The target is a winged helix-turn-helix transcriptional regulator from Nocardia yamanashiensis.

Target sequence: MPRRTYDHYCAVSRALDVIGDRWSLLVVRELSSGPRRYSDLFADLPGISTDMLATRLKELERDGILTRRKAGPRATTAVYELTDTGADLRPVLDTLSAWGTPLLGERRSTDAVRAHWFALPLGRALAAAHGPGIITVQIGDTALHYEITDAGITHHDGPAPTPDHELHLTLTEAIEIATGTGELADIAEPA

Starting binder sequence: SEDKEDLFDRLFDAILSDDNDAAIELFEKLASQADSLEELIELYKSVTNLNPELADDLSKIIDRV

Co-folded model of the target and the binder:
């Protein structure tokens, strides 16, 4: 397929040549906490077609944003994961999430929701509330952990083995923190 | 089911690797597990949109289902 380009000598235009297609940044969002199988990505991108997902994965791989690898030495399936270049998009997603927060509005009954979609706003709240450390956050059945340093915040699949803090949130509490209608100190008060 | 999700993953992994023989074999396995003809036709469309060279082989599989 021919690559879509603006042919503008502009860094924003060049970035959009890579990530500006529908679904492209949302695929990056789904890989931000760890590698995923094709079916995992498909399940967490509701509304995408299988051929659109495959096309986006091929394009992002060609452009050096993600790679495919075997899930393990004897696995017959691949996992997809961000390259270092792709991982540099995490701060872009964080800024986009912050900008988009006022657009969220009230949750509609037809809206899909995934607990891990709140990883970025939760990370911002945790950075504001805590100094450096490792924090496990459980949102219903979904676990994430954060590593907070002077250099910034990363988030990862699953609980940390030895966290400095462990928080348990309902999905409702995570949404309230993400939208600014609840605060971490008020909602997730330690037991 | 687990087997169906594994076959689904392996099919699209094969397509993205340009491994036509594996893609045909995996499509056939998925066809034998399809819940409906509509499901199978949608999978056929997705695969052949990505790789039109597979259309003849995959249509033969559908015809015998």
């Amino acid at each position: 397929m021919p690559r879509r380009t603006y042919d503008h000598y502009c860094a924003v235009s060049r970035a959009l040549d890579v990530i500006g297609d529908r679904w492209s940044l949302l695929v990056v969002r789904e890989l931000s906490s760890g590698p995923r199988r094709y079916s995992d990505l498909f399940a967490d991108l509701p509304g995408i077609s299988t051929d659109m997902l495959a096309t986006r994965l091929k394009e992002l791989e060609r452009d050096g944003i993600l790679t495919r690898r075997k899930a393990g030495p004897r696995a017959t399936t691949a996992v997809y994961e961000l390259t270092d270049t792709g991982a540099d998009l995490r701060p872009v997603l964080d800024t986009l999430s912050a900008w988009g927060t006022p657009l969220l509005g009230e949750r509609r009954s037809t809206d899909a929701v995934r607990a891990h979609w709140f990883a970025l706003p939760l990370g911002r709240a945790l950075a504001a509330a805590h100094g450096p450390g490792i924090i496990t956050v459980q949102i219903g059945d979904t676990a994430l952990h954060y590593e907070i340093t002077d250099a910034g915040i990363t988030h990862h699949d699953g609980p940390a083995p030895t966290p400095d803090h462990e928080l348990h949130l309902t999905l409702t509490e995570a949404i309230e923190i993400a939208t600014g209608t609840g605060e971490l100190a008020d909602i997730a008060e330690p037991a | 089911s687990e087997d169906k999700e594994d076959l689904f993953d392996r099919l699209f992994d094969a397509i993205l690797s340009d491994d036509n023989d594996a893609a045909i074999e995996l499509f056939e396995k998925l066809a034998s597990q399809a819940d409906s003809l509509e499901e199978l036709i949608e999978l056929y469309k997705s695969v052949t949109n990505l790789n039109p060279e597979l259309a003849d082989d995959l249509s033969k599989i559908i015809d015998r289902v």

All structures and binding effects described here are predicted by computation, and none is measured.

Round 1 applies D9A/R10F to the binder's first helix, and predicted affinity decreases sharply. In the parent, the best design so far, Asp9 forms a salt bridge with target Arg37 and hydrogen-bonds to the side chain and backbone of Ser39, while binder Arg10 rests against target Thr76 and Thr77. The variant cannot be placed reliably. Alanine can make none of the carboxylate's bonds, a likely cause, although Phe10 may contribute.

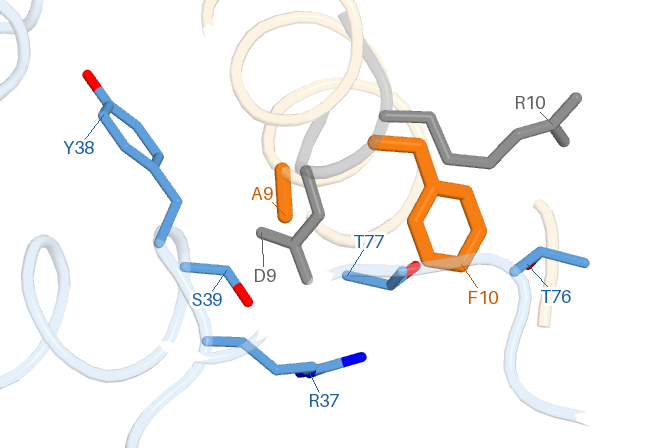
D9A/R10F near target Arg37, Ser39, Thr76 and Thr77, with old side chains in gray, new ones in orange and target residues in blue. The close-ups each come from a single predicted structure, whose polar contacts are dashed; the description keeps to bonds found in a majority of the models.

In round 2, D6E/L50Y gives a better predicted binder and becomes the parent. Position 6 trades a salt bridge with target Arg37 for a hydrogen bond to Thr76. On the binder's third helix, Tyr50 covers target Ala54 and Thr55, where leucine touched Asp51 and Ala54. Binder Phe12 and Leu16 also gain contacts, though Asn49 loses its hydrogen bond to target Asp51. The first helix may sit more snugly, but neither swap can be credited alone.

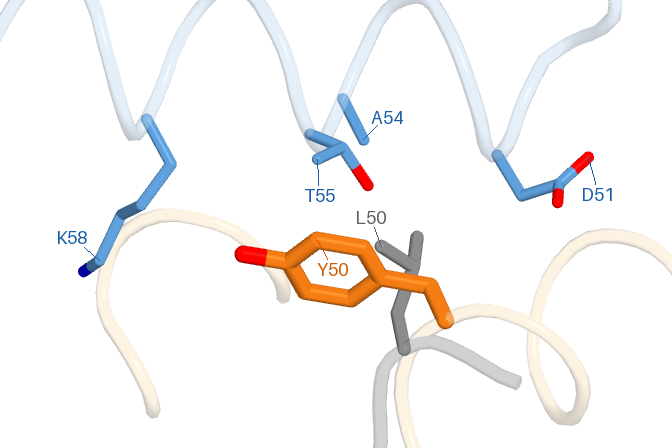
L50Y beside target Asp51, Ala54, Thr55 and Lys58.

E5N/F12I, in round 3, ranks lower than the parent. Asn5 lacks the charge that paired binder Glu5 with target Arg37. Further along the helix, Phe12 spanned target Tyr38, Thr50 and Ala54, whereas isoleucine reaches only Tyr38. Binder Leu16 loses some packing, and Asp18 its salt bridge to target Lys58. The smaller side chain at 12 plausibly loosens this whole stretch.

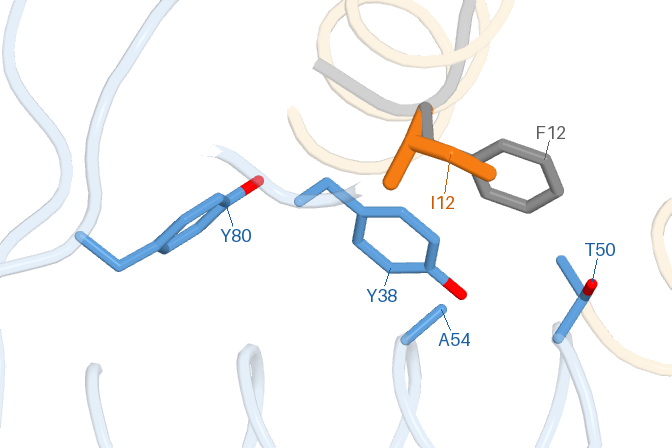
F12I with target Tyr38, Thr50, Ala54 and Tyr80.

Round 4 tries L16I/A34S, which leaves predicted affinity about the same and is not kept. Isoleucine occupies leucine's site among target Tyr38, Ala54, Leu57, Lys58 and Tyr80, and touches Arg68 in place of a backbone hydrogen bond to it. This largely hydrophobic pocket seems to accept either isomer. Binder position 34 lies in a loop and makes no lasting target contact.

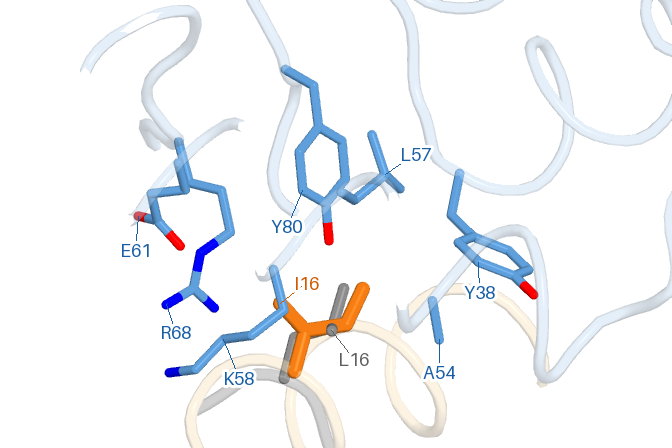
L16I among target Tyr38, Ala54, Leu57, Lys58, Arg68 and Tyr80.

With E5Q/E6T in round 5, the ranking is essentially unchanged and the parent stays. Gln5 still lies against target Ser39 but gives up the salt bridge to Arg37, and Thr6 only grazes target Thr76 and Thr77, without glutamate's hydrogen bond. These bonds appear dispensable, which points to F12I as the likelier liability in round 3.

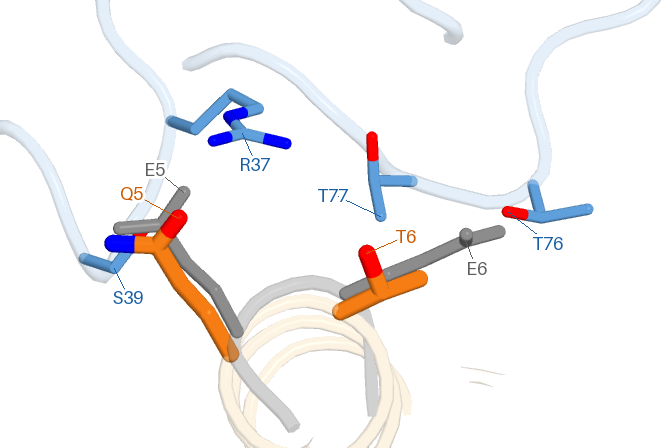
E5Q/E6T near target Arg37, Ser39, Thr76 and Thr77.

E42K makes no appreciable difference to the ranking in round 6 and is set aside. The swap reverses a charge on the binder's third helix, but neither side chain engages the target.

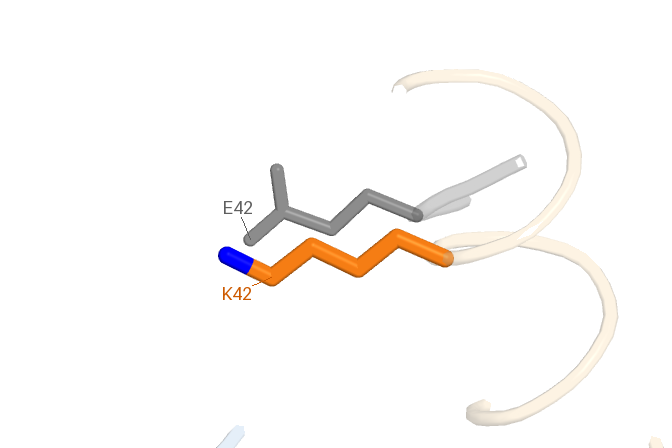
E42K, with no target residue near enough to show.

Predicted affinity increases in round 7 with S17A/A34S, and both swaps are carried forward. Binder Ser17 hydrogen-bonded to target Arg68, which alanine merely brushes, and the backbone of binder Asp13 also loses its bond to that arginine. Position 34 remains out of contact. The contacts do not explain the gain, though alanine's preference for helices might steady the end of the first helix.

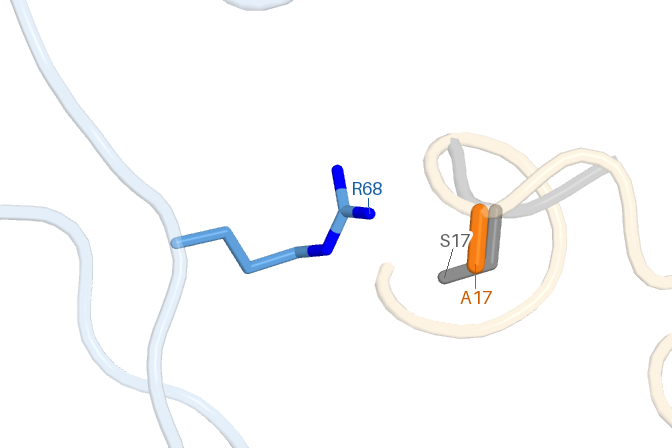
S17A next to target Arg68.

Round 8 introduces Y50V, and the variant ranks level with the parent, which is retained. Valine touches target Asp51 and Ala54 instead of Ala54 and Thr55, while binder Asp9 and Leu16 shed some contacts. An aromatic ring therefore seems optional here, perhaps because a small nonpolar group covers Ala54 adequately.

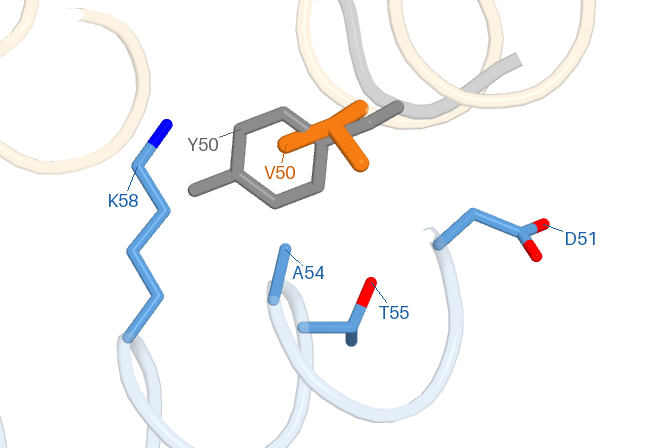
Y50V beside target Asp51, Ala54, Thr55 and Lys58.

L16R/Y50T, in round 9, is a much poorer predicted binder. No dependable complex emerges to show what replaces the packing of binder Leu16 and Tyr50. Arginine would put a positive charge in a hydrophobic pocket bordered by target Lys58 and Arg68. Since threonine is shaped like the tolerated valine, position 16 is the stronger suspect, though the added hydroxyl at 50 may also matter.

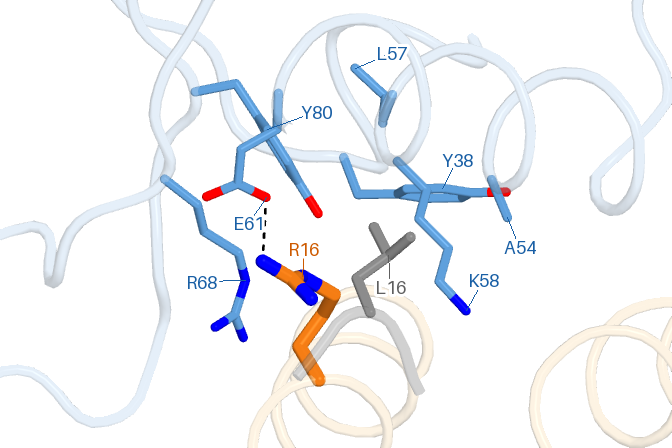
L16R among target Tyr38, Ala54, Leu57, Lys58, Glu61, Arg68 and Tyr80.

In round 10, D9N/D13Q ranks far worse. In the parent, Asp9 holds target Arg37 and Ser39, and Asp13 hydrogen-bonds to target Tyr80 and the backbone of Ala78. Neither amide keeps a stable contact, and the binder adopts a different pose. Polarity alone seems insufficient: the charge or exact geometry of at least one aspartate probably fixes the helix in place.

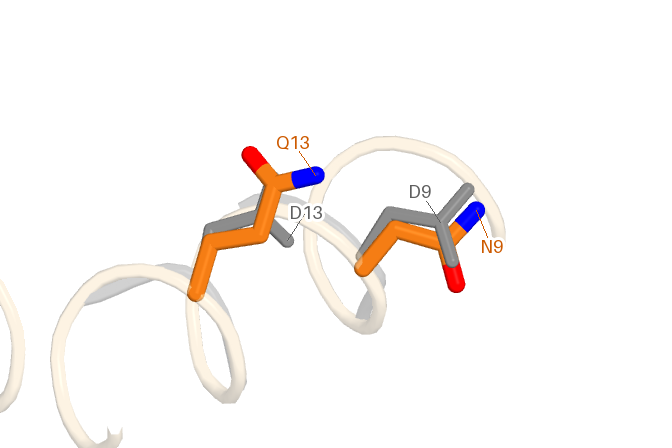
D9N/D13Q, with the old binder laid onto the new pose and no target residue near enough to show.

F12V, tested alone in round 11, is expected to hurt greatly. The parent's ring bridges target Tyr38, Thr50 and Ala54, and with valine no convincing binding arrangement is found. As with isoleucine earlier, a short, branched side chain probably cannot fill this space, and it is also less suited to a helix.

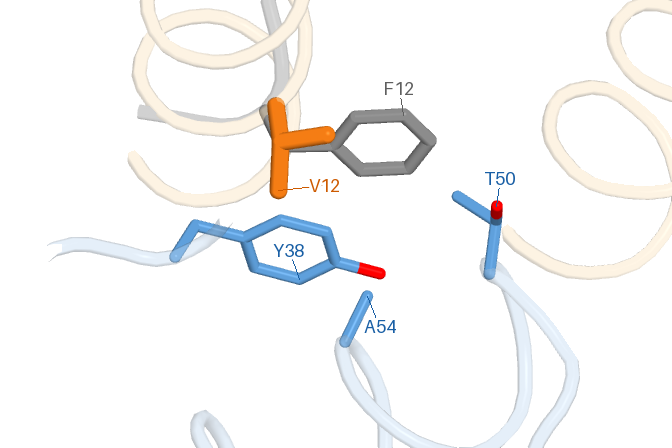
F12V facing target Tyr38, Thr50 and Ala54.

Round 12 makes the swap S36N, which has no clear effect on predicted affinity and is dropped. This binder loop position stays clear of the target, and a new contact between binder Ser46 and target Asp51 brings no evident benefit.

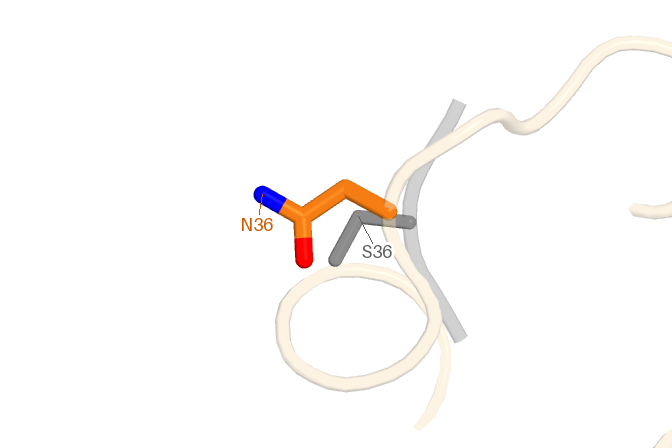
S36N, with no target residue within drawing range.

Predicted affinity falls steeply with L16Q/Y50W in round 13. Gln16 hydrogen-bonds to the backbone of target Ala54 and touches Arg68, but abandons leucine's packing against Tyr38, Leu57 and Tyr80. Trp50 moves from target Ala54 and Thr55 to Lys58, and binder Asp13 loses its bond to target Tyr80. The new polar bond apparently cannot repay the lost hydrophobic contact, although the bulky tryptophan may share the blame.

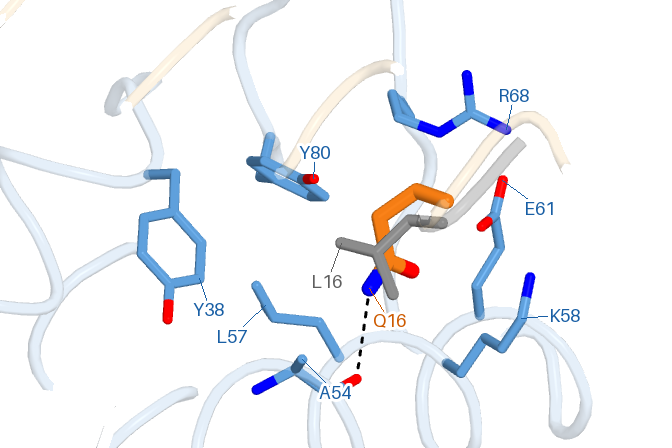
L16Q with target Tyr38, Ala54, Leu57, Lys58, Arg68 and Tyr80.

Round 14 combines D9E/F12L/L16Y, and the result ranks far lower. No trustworthy placement is obtained. Glutamate lengthens the side chain that bonded to target Arg37 and Ser39, leucine removes the ring beside target Tyr38, and tyrosine may overfill the pocket at target Leu57. Each swap preserves some chemistry while changing shape, and their effects cannot be separated.

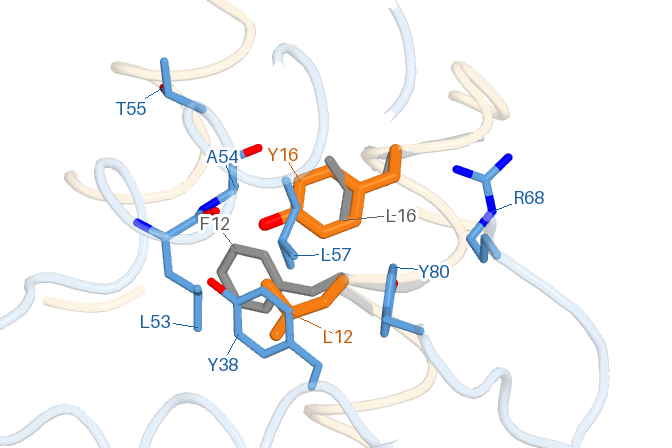
L16Y and F12L laid onto the earlier design's pose, near target Tyr38, Leu53, Ala54, Leu57, Arg68 and Tyr80.

In round 15, L16I/S46G/S59A ranks higher and becomes the parent. Ile16 keeps leucine's packing partners but loses the backbone bond to target Arg68. Gly46 gives up serine's hydrogen bond to target Thr50, and position 59, on the fourth helix, is out of contact. Binder Phe8 now reaches target Phe42, while Phe12 leaves Ala54. Because L16I brought no gain in round 4, the other swaps or the combination may be responsible, perhaps by letting the helices settle differently.

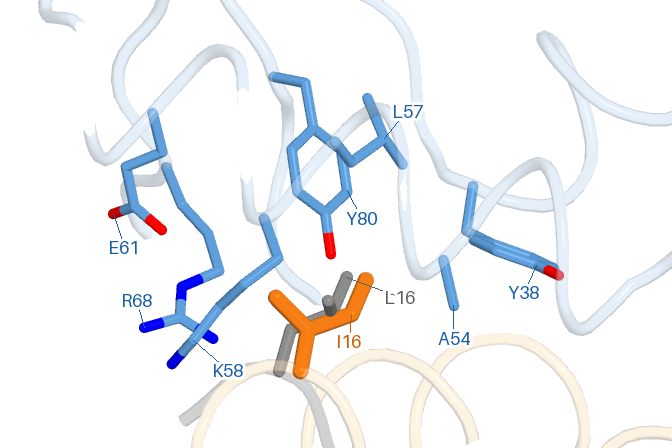
L16I within the site formed by target Tyr38, Ala54, Leu57, Lys58, Arg68 and Tyr80.

K4L, in round 16, ranks about equal to the parent and is not adopted. Near the start of the binder's first helix, neither lysine nor leucine has a steady partner on the target.

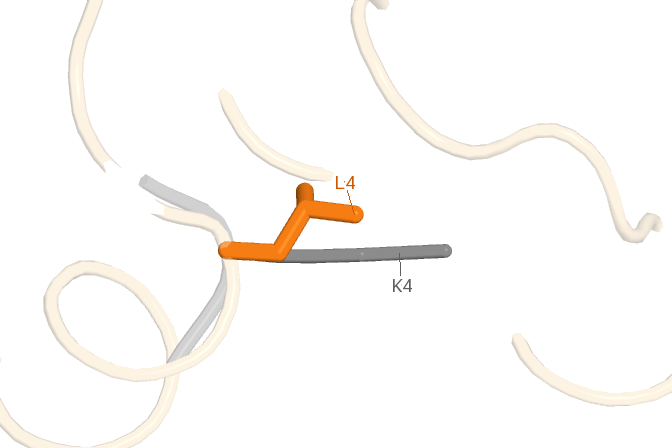
K4L, with no target residue close enough to appear.

Round 17 tests I15L, which is expected to help and is kept. Neither residue holds a contact with the target, and neighboring binder Ile16 loses its contact with target Tyr38, so the interface offers no explanation. Leucine may suit the helix or the binder's own core better.

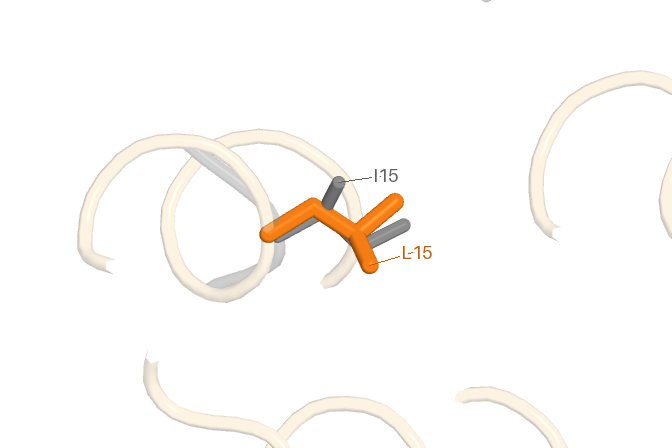
I15L, with no target residue near enough to draw.

The best design carries D6E/I15L/L16I/S17A/A34S/S46G/L50Y/S59A. It is a far better predicted binder than the starting design, and its interface is modelled with confidence.

Final binder sequence: SEDKEELFDRLFDALIADDNDAAIELFEKLASQSDSLEELIELYKGVTNYNPELADDLAKIIDRV

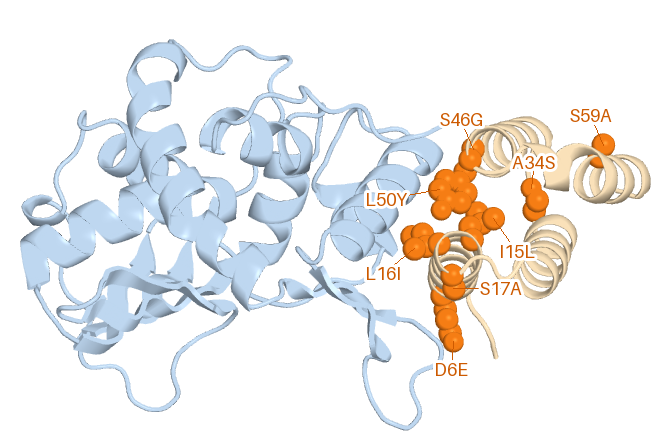
The final complex, with the target in pale blue, the binder in pale orange and side chains that differ from the start as orange spheres.

The predictions favor a binder whose first helix presents both hydrophobic and acidic side chains. Phe12 lies against target Tyr38 and Thr50 and has the clearest individual support. Phe8, never varied, extends that patch to target Phe42. Position 16 suits leucine or isoleucine, filling the pocket lined by target Ala54, Leu57, Lys58 and Tyr80. Aspartates are favored at 9, for target Arg37 and Ser39, and at 13, for target Tyr80 and the Ala78 backbone, although neither was changed alone. On the third helix, tyrosine or valine serves at position 50, over target Ala54.

The predictions argue against shrinking Phe12 or replacing the two aspartates, and every variant with a charged, polar or aromatic residue at 16 ranks far lower, always alongside other swaps. The polar bonds from binder positions 5, 6, 17 and 46 appear expendable. With the central contacts preserved, small swaps beside or behind the interface, such as leucine at 15, can still raise predicted affinity.